# Fitting a helical minibinder to an HTH cro/C1-type protein

How does a small protein grip a surface where oily and charged side chains lie close together? Burying nonpolar groups is favorable, but covering a charge without supplying a partner is costly, and every side chain must fit the space available. That problem is posed here by an HTH cro/C1-type domain-containing protein from Rhodospirillales, of which the sequence below may be one domain. The binder has 71 residues and two helices.

Target sequence: MTNINFNNVINRLKAAGKIKSEADMGNLLGKGPSYVSSRKSKNRPPSLDALTHLAFNLEQDIQEFQDEAREGLASVEEWESASILWELQNEVFAVIRETVQRDRPEVFDRHPELKRMTSWIKD

Starting binder: MSKEKRKLMREILDAQRELTKAEGKLFFNFANMDKKDGDDENDEEISKTIKKILKLADEVEEKEKELKKLD

Folding the sequences together gives this model.
């Protein structure tokens, strides 16, 4: 399980060709262009809402890749880029689950089956 | 790659996509919106969603085992 670090996420998104700058990252988080620098200056991680926007914004690119892969059209570079985005999306959703488990444990008492939702997020 | 293996890989990818989206949306709702007082209808819908997610997870696991047999 990986903690979300702004610089790590930015570097991975740049490597995948999804963004060019920190300002672009702010847009993917559903925020403004100064969001990243502001959170970093306060030594704060991205909010859960921002992480959720990121995860859902990545989904469109992943779906387009999967469509291309089904038709045999995906290049090696596209496979590498999609792998980065898919891994990052899974890590974001893992952080969201951990946050609920930590801050809202009563939800797991009411719905104990939620404890079984770890099979998708695998190391 | 055989036709059977290619079809199975597509089914796994499709199911994984639906699972990721459903799980993420569910936990997002718990983290941000489900702090309002729960009612019986909300809990029932949540339970149905959880069961659907777990069924998808079981389907993915079964298909992944089947895929390994084709190697």
């Amino acid at each position: 399980m990986t903690n979300i670090n702004f610089n790590n996420v930015i570097n991975r998104l740049k490597a995948a060709g999804k963004i060019k700058s920190e300002a672009d990252m702010g847009n993917l988080l559903g925020k403004g262009p100064s969001y990243v620098s502001s959170r970093k200056s306060k030594n704060r991680p991205p909010s859960l809402d921002a992480l959720t926007h990121l995860a859902f914004n990545l989904e469109q690119d992943i779906q387009e890749f999967q469509d291309e892969a089904r038709e045999g059209l995906a290049s090696v570079e596209e496979w590498e880029s999609a792998s980065i985005l898919w891994e990052l999306q899974n890590e974001v959703f893992a952080v969201i689950r951990e946050t609920v488990q930590r801050d809202r444990p009563e939800v797991f008492d009411r719905h104990p089956e939620l404890k079984r939702m770890t099979s998708w997020i695998k190391d | 790659m055989s036709k059977e293996k290619r079809k199975l890989m597509r089914e796994i990818l499709d199911a994984q996509r639906e699972l990721t989206k459903a799980e993420g949306k569910l936990f997002f709702n718990f983290a941000n919106m489900d702090k309002k007082d729960g009612d019986d209808e909300n809990d029932e819908e949540i339970s149905k969603t959880i069961k659907k997610i777990l069924k998808l997870a079981d389907e993915v696991e079964e298909k992944e085992k089947e895929l390994k047999k084709l190697d």

All structures and binding outcomes here come from computation, not experiment. Each design makes substitutions in the current lead, initially the starting binder, and is compared with it. Substituted residues always belong to the binder, and the partners they touch to the target.

## 1. Positions 23 and 26

Glu23 and Leu26, in the binder's first helix, both rest on target Met117. Are glutamine in place of Glu23 and valine in place of Leu26 predicted to be harmful or helpful?

Neither, apparently, so the current lead stays. Gln23 lies against target Phe93 and Trp120, while the shorter Val26 has no lasting partner. The gains and losses may cancel.

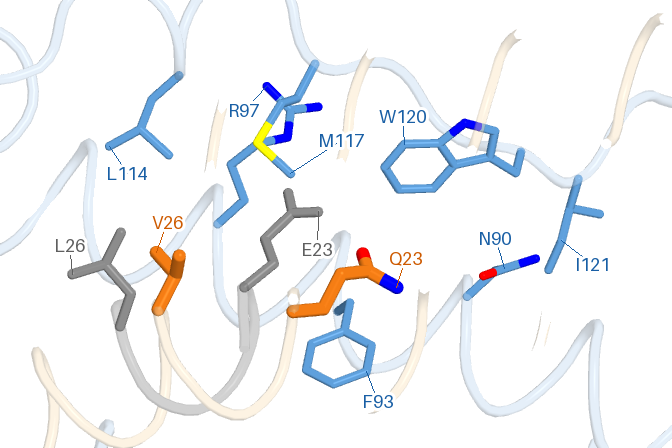
Glutamine at 23 and valine at 26 near target Phe93, Met117 and Trp120, with old side chains gray, new ones orange and target residues blue. In every panel, a dashed line is a polar contact in that particular model; the text counts only contacts that most of the models share.

## 2. Position 34

Asp34 only grazes target Arg104. With glutamine in place of Asp34, does the modelled binder hold on more tightly?

Seemingly not; its grip loosens, and the substitution is dropped. No reliable pose emerges, so contacts cannot explain the result. Losing a negative charge near the arginine is one possibility.

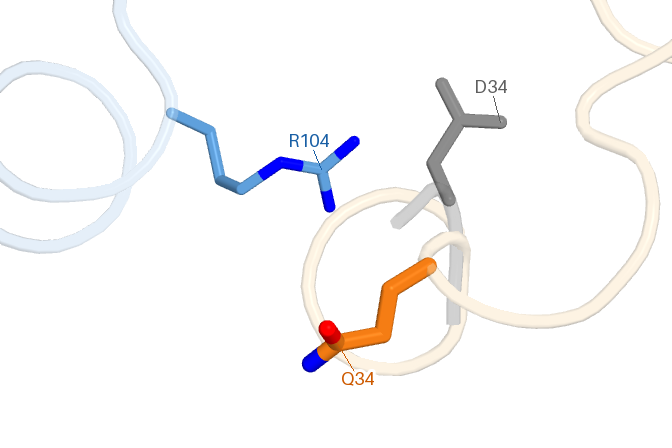
Glutamine in place of Asp34, beside target Arg104.

## 3. Positions 27 and 57

Phe27 nestles among target Arg97, Val100, Phe108, Leu114 and Met117, while Ala57, in the second helix, has no regular partner. Should alanine in place of Phe27 and glycine in place of Ala57 improve, impair or maintain predicted binding?

They likely improve it, and this becomes the current lead. The binder shifts, Ala27 makes a backbone hydrogen bond to target Thr52, and Gly57 brushes Trp120. Binder Met9 also reaches target Trp79. Removing the ring may let the helix settle better, though neither substitution is tested alone.

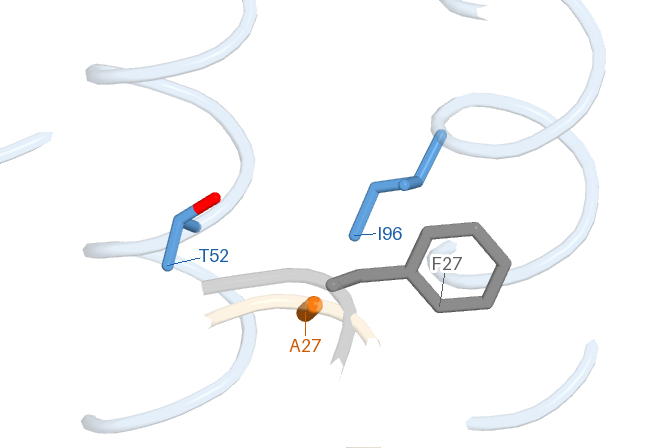
Alanine in place of Phe27 near target Thr52 and Ile96, with the old binder overlaid on the new pose.

## 4. Position 10

Arg10 lies against target Arg70. With phenylalanine in place of Arg10, is the design predicted to bind more tightly than the current lead?

Yes, more tightly, and it takes over. The pose moves, and Phe10 contacts target Ala69, Arg70 and Trp79. Binder Arg6 gains a hydrogen bond to the backbone of target Ala69. The ring probably helps by covering nonpolar surface while removing a positive charge from beside another.

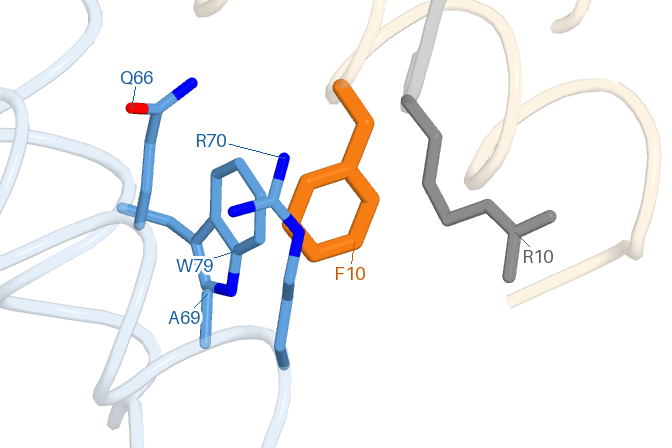
Phenylalanine in place of Arg10, with target Ala69, Arg70 and Trp79.

## 5. Positions 23 and 61

Glu23 now touches target Gln89, Val92 and Phe93, while Glu61 hydrogen-bonds to Ser119 and leans on Trp120. Would glutamine in place of both Glu23 and Glu61 be a gain or a loss for predicted binding?

A loss, so neither is kept. Each glutamine retains only its aromatic partner, and binder Arg6 loses its backbone hydrogen bond with the target. The thinner contacts may be responsible, but the blame cannot be assigned to one position.

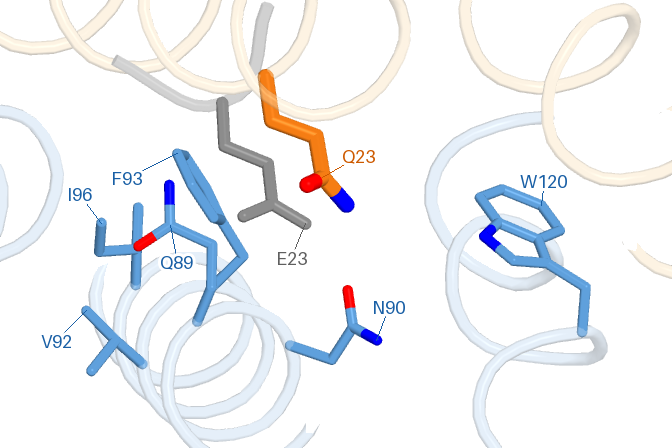
Glutamine in place of Glu23, with target Gln89, Val92 and Phe93.

## 6. Positions 14 and 17

Asp14 forms a salt bridge with target Arg70 and a hydrogen bond with Gln66. Arg17 pairs with target Glu59 and lies along Ile62 and Gln63. Are asparagine in place of Asp14 and glutamine in place of Arg17 harmful or helpful in the model?

Very harmful, apparently, and the current lead stands. Asn14 hydrogen-bonds to target Arg70 and Gln17 to Gln63, but both salt bridges are gone. Neutral amides seem to be poor replacements for these complementary charges.

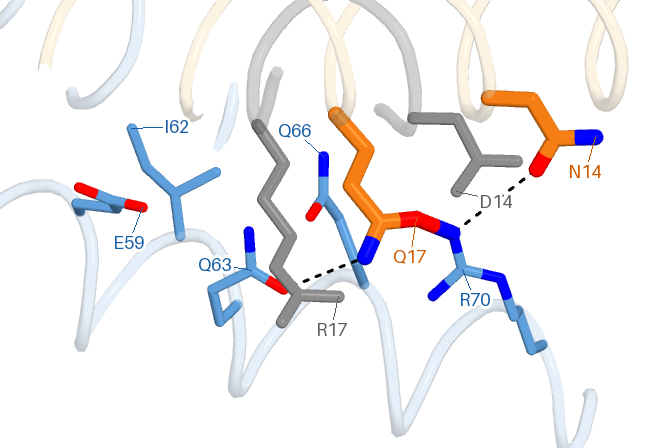
Asparagine at 14 and glutamine at 17, facing target Glu59, Gln63, Gln66 and Arg70.

## 7. Positions 10, 14 and 64

Phe10 covers target Ala69, Arg70 and Trp79, Asp14 bonds to Gln66 and Arg70, and Glu64 touches Trp86. With lysine in place of Phe10, glutamate in place of Asp14 and aspartate in place of Glu64, is a firmer hold expected?

Seemingly not; the grip loosens, and all three are discarded. In a shifted pose, Lys10 and Glu14 hardly reach target Arg70, and Asp64 has no steady partner. Lysine plausibly undoes the ring's benefit, and keeping the charge at 14 does not preserve the salt bridge.

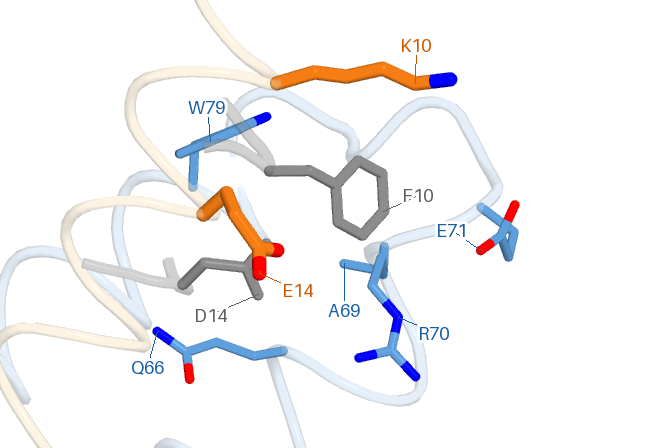
Lysine at 10 and glutamate at 14, near target Ala69, Arg70 and Trp79.

## 8. Positions 13, 17 and 47

Leu13 contacts target Phe65, Gln66 and Trp79, Arg17 pairs with Glu59, and Ser47 hydrogen-bonds to Glu113. Should phenylalanine in place of Leu13, lysine in place of Arg17 and glycine in place of Ser47 improve, impair or maintain predicted binding?

They likely impair it, leaving the current lead unchanged. The binder moves, with Phe13 touching only target Trp79, Lys17 only Gln63, and Gly47 skimming His111. The lost salt bridge and hydrogen bond could explain this, so the result says little about Phe13 itself.

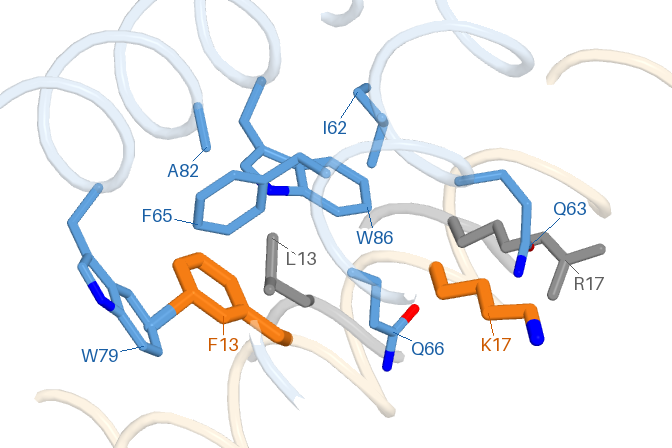
Phenylalanine at 13 and lysine at 17, with target Gln63, Phe65, Gln66 and Trp79.

## 9. Position 34

Asp34 still makes only glancing contact with target Arg104. With leucine in place of Asp34, does the modelled design bind more tightly than the current lead?

No, less tightly, so aspartate stays. Leu34 reaches target Thr99, Val100 and Arg104, but the pose changes and binder Arg6, Met9 and Leu13 lose contacts at the helix's other end. Both neutral replacements fare worse, suggesting that the negative charge matters.

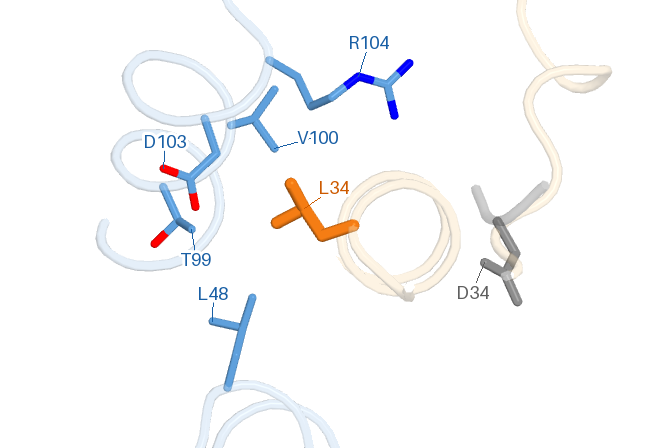
Leucine in place of Asp34 near target Thr99, Val100 and Arg104, with the old binder overlaid on the new pose.

## 10. Positions 17, 23 and 46

Arg17 pairs with target Glu59, Glu23 touches Gln89, Val92 and Phe93, and Ile46 rests on His111. Would histidine in place of Arg17, glutamine in place of Glu23 and threonine in place of Ile46 be a predicted gain or loss?

A loss, and none is carried forward. His17 hydrogen-bonds to target Gln63 and Gln66, Gln23 bonds to Asn90, and Thr46 keeps His111. The new bonds perhaps cannot make up for the missing salt bridge to Glu59.

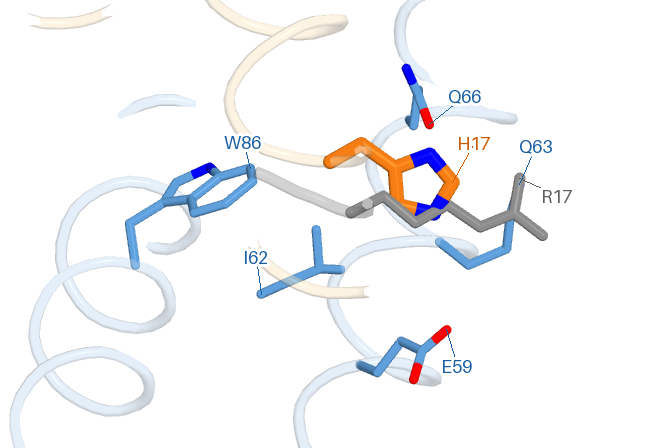
Histidine in place of Arg17, with target Glu59, Gln63, Gln66 and Trp86.

## 11. Positions 13, 16 and 23

Leu13 sits against target Phe65, Gln66 and Trp79, Gln16 against Trp86 and Gln89, and Glu23 against Gln89, Val92 and Phe93. Are phenylalanine in place of Leu13, arginine in place of Gln16 and glutamine in place of Glu23 predicted to be harmful or helpful?

Helpful, apparently, making this the current lead. The pose adjusts, and Phe13 spreads across target Ile62, Gln66, Trp79, Ala82 and Ser83. Arg16 lies on target Trp86 and hydrogen-bonds to Ser83, while Gln23 bonds to Asn90 and Arg97. Phe13 and Gln23 have both appeared in losing designs, so their value may depend on their neighbors, including the new Arg16 and the retained Arg17.

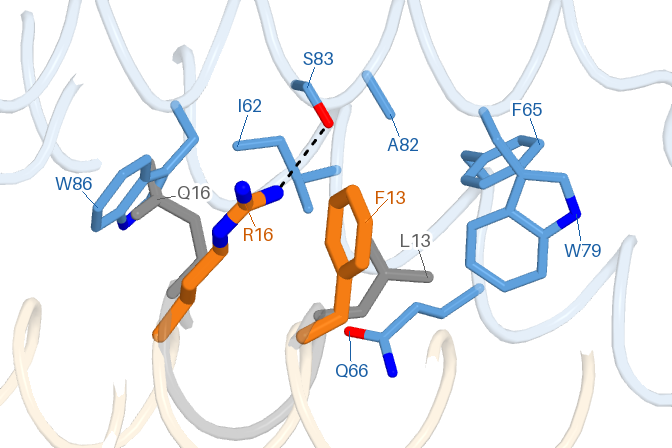
Phenylalanine at 13 and arginine at 16, with target Trp79, Ala82, Ser83 and Trp86.

## 12. Positions 24 and 33

Gly24 scarcely reaches target Phe56 and Phe93, while Met33 touches Arg104 and Val107. With leucine in place of both Gly24 and Met33, does the modelled binder hold on more tightly?

Seemingly yes, and it becomes the current lead. Leu24 meets target Ala55, Phe56, Glu59 and Phe93, while Leu33 keeps only Val107. Filling the space beside the aromatic rings is a plausible cause, as is leucine's greater liking for helices than glycine's, but the two substitutions are not separated.

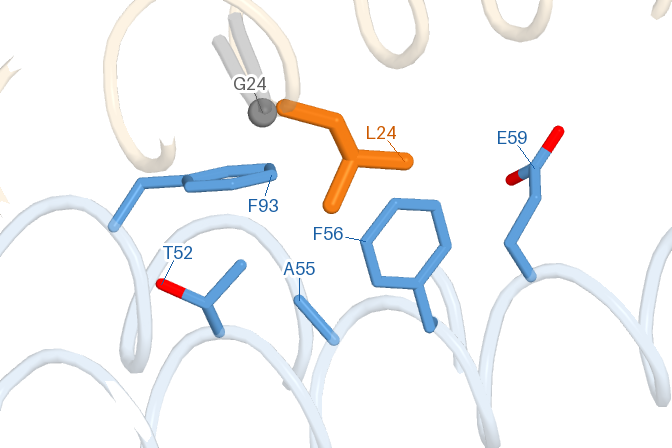
Leucine in place of Gly24, among target Ala55, Phe56, Glu59 and Phe93.

## 13. Positions 1 and 33

Met1, at the binder's tip, touches target Trp79, and Leu33 touches Val107. Should valine in place of both Met1 and Leu33 improve, impair or maintain predicted binding?

It likely impairs it severely, and the current lead remains. Neither valine keeps a stable contact, and binder Arg6 and Arg16 lose hydrogen bonds to the target. Valine may be too short, and its branching near the backbone suits a helix poorly at 33.

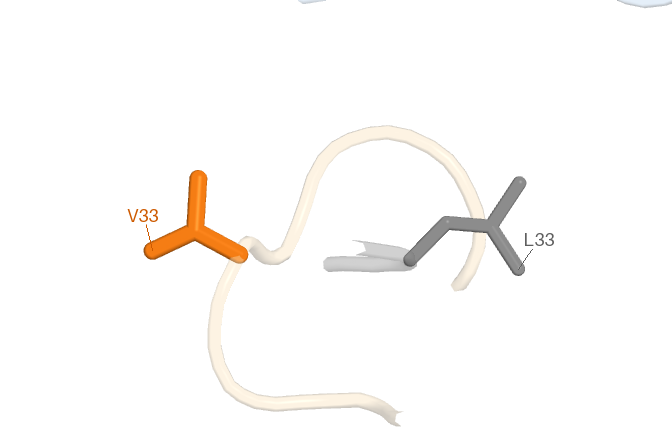
Valine in place of Leu33, with the old binder overlaid on the new pose and no target residue close enough to draw.

## 14. Positions 17, 37 and 53

Arg17 engages target Glu59, Ile62 and Gln66. Asp37, in the connecting loop, forms salt bridges with Arg104 and Arg110 despite lying near Glu106, and Ile53 contacts Met117 and Trp120. With lysine in place of Arg17, glycine in place of Asp37 and valine in place of Ile53, is binding predicted to be tighter than the current lead's?

No, less tight, so the design is set aside. Val53 keeps both partners, but Lys17 touches only target Gln63 and Gly37 has no steady contact. Losing salt bridges in two regions is the likely cost.

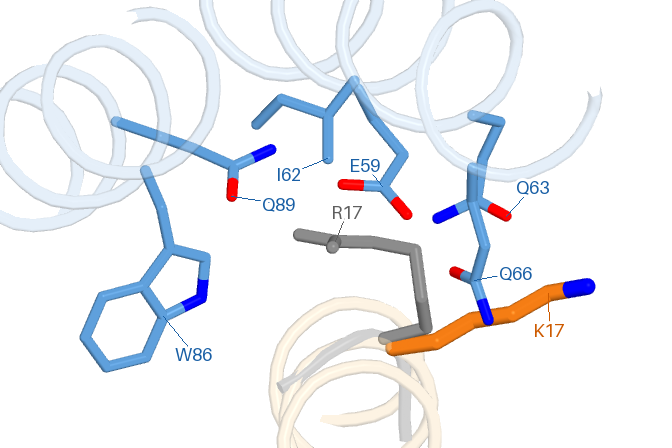
Lysine in place of Arg17, with target Glu59, Ile62, Gln63 and Gln66.

## 15. Positions 30 and 47

Phe30 rests on target Val100 and Leu114, while Ser47 now only brushes His111. Would valine in place of Phe30 and aspartate in place of Ser47 be a gain or a loss for computed binding?

A large loss, and both are dropped. Val30 touches target Leu48, Val100 and Val107 but misses Leu114, and Asp47 hydrogen-bonds to His111. These contacts do not readily explain so large a fall, though valine may underfill the ring's space.

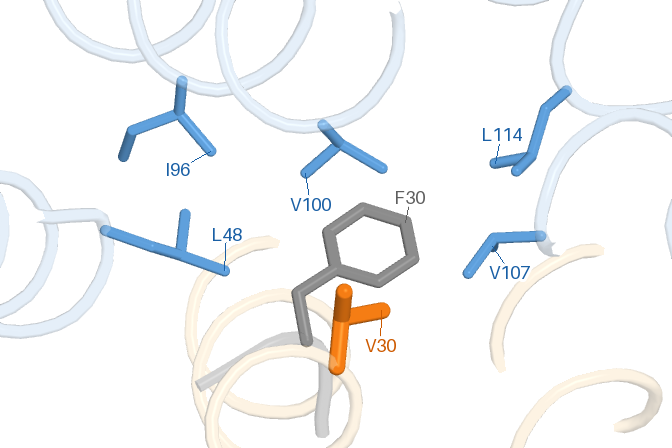
Valine in place of Phe30, with target Leu48, Val100, Val107 and Leu114.

## 16. Positions 24 and 27

Leu24 contacts target Ala55, Phe56, Glu59 and Phe93, and Ala27 touches Thr52. Are phenylalanine in place of Leu24 and tryptophan in place of Ala27 harmful or helpful in the model?

Harmful, apparently, so the smaller residues stay. Phe24 keeps the same partners, and Trp27 reaches target Phe93, Ile96, Arg97, Val100, Leu114 and Met117. However, binder Gln23 loses target Asn90, and binder Phe30 loses target Leu114. Crowding seems plausible, consistent with the earlier gain when the ring at 27 was removed.

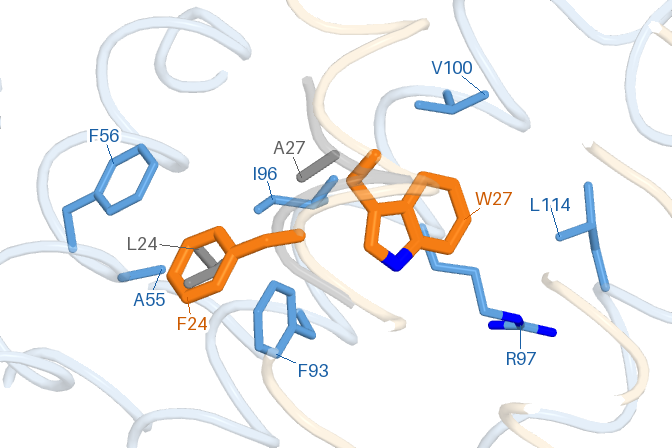
Phenylalanine at 24 and tryptophan at 27, with target Phe56, Phe93, Val100 and Leu114.

## 17. Positions 17, 21 and 33

Arg17 engages target Glu59, Ile62 and Gln66, Lys21 has no regular partner, and Leu33 touches Val107. With lysine in place of Arg17, glutamate in place of Lys21 and aspartate in place of Leu33, is a firmer hold expected?

Seemingly not; the grip loosens, and the current lead is retained. Lys17 again touches only target Gln63, while Glu21 and Asp33 find no lasting partners. Lysine appears unable to reproduce arginine's network, and the lost nonpolar contact at 33 may add to the cost.

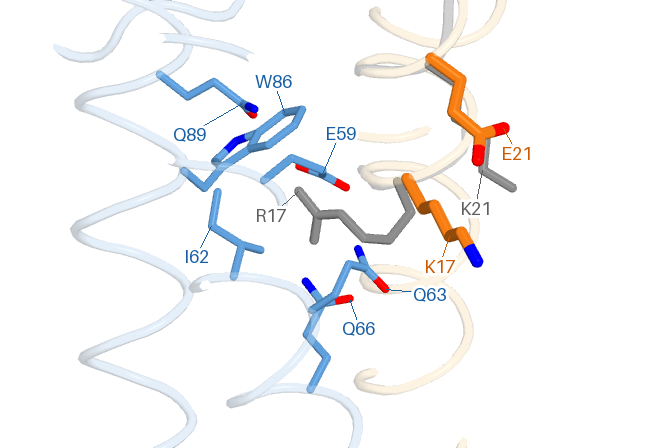
Lysine at 17 and glutamate at 21, near target Glu59, Gln63 and Gln66.

## 18. Positions 31 and 61

Ala31 grazes target Leu48 and Asp49, and Glu61 leans on Trp120. Should isoleucine in place of Ala31 and glutamine in place of Glu61 improve, impair or maintain predicted binding?

They likely maintain it, and neither is adopted. Ile31 settles against target Leu48, Asp49 and Thr52, but Gln61 draws back from Trp120, and binder Asp37 loses its salt bridge to target Arg110. The changes may offset each other.

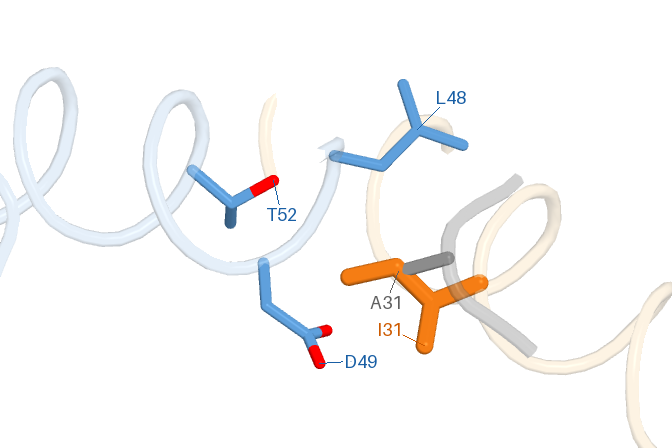
Isoleucine in place of Ala31, with target Leu48, Asp49 and Thr52.

## The overall best design

Design 12 is the best, with a confidently modelled interface and far better predicted binding than the start. It carries the substitutions from designs 3, 4, 11 and 12: Phe10, Phe13, Arg16, Gln23, Leu24, Ala27, Leu33 and Gly57.

Final binder: MSKEKRKLMFEIFDARRELTKAQLKLAFNFANLDKKDGDDENDEEISKTIKKILKLGDEVEEKEKELKKLD

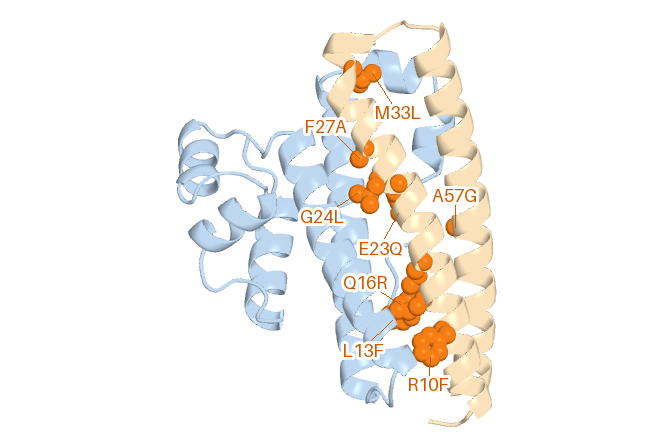
The whole final complex, with the target pale blue, the binder pale orange and side chains that differ from the start as orange spheres.

## What this target wants from a binder

The predictions favor nonpolar side chains sized to each patch along the first helix: rings at binder positions 10 and 13 near target Trp79, leucine at 24 beside target Phe56 and Phe93, a small residue at 27, phenylalanine at 30 and leucine at 33. On the second helix, binder Ile46, Ile50 and Ile53 cover the target stretch from His111 to Trp120.

They also favor matched charges: binder Asp14 for target Arg70, binder Arg17 for target Glu59, and binder Asp34 and Asp37 for target Arg104. Binder Arg16 and Gln23 add hydrogen bonds to target Ser83 and Asn90. Only positions 10 and 34 are tested alone, so the other preferences are less certain.

The models argue against a positive charge at 10, replacing Arg17 even with lysine, neutralizing Asp34, shortening 30 or 33, and adding bulk at 24 and 27 together. Extra contacts at one position can come at the expense of the fit elsewhere.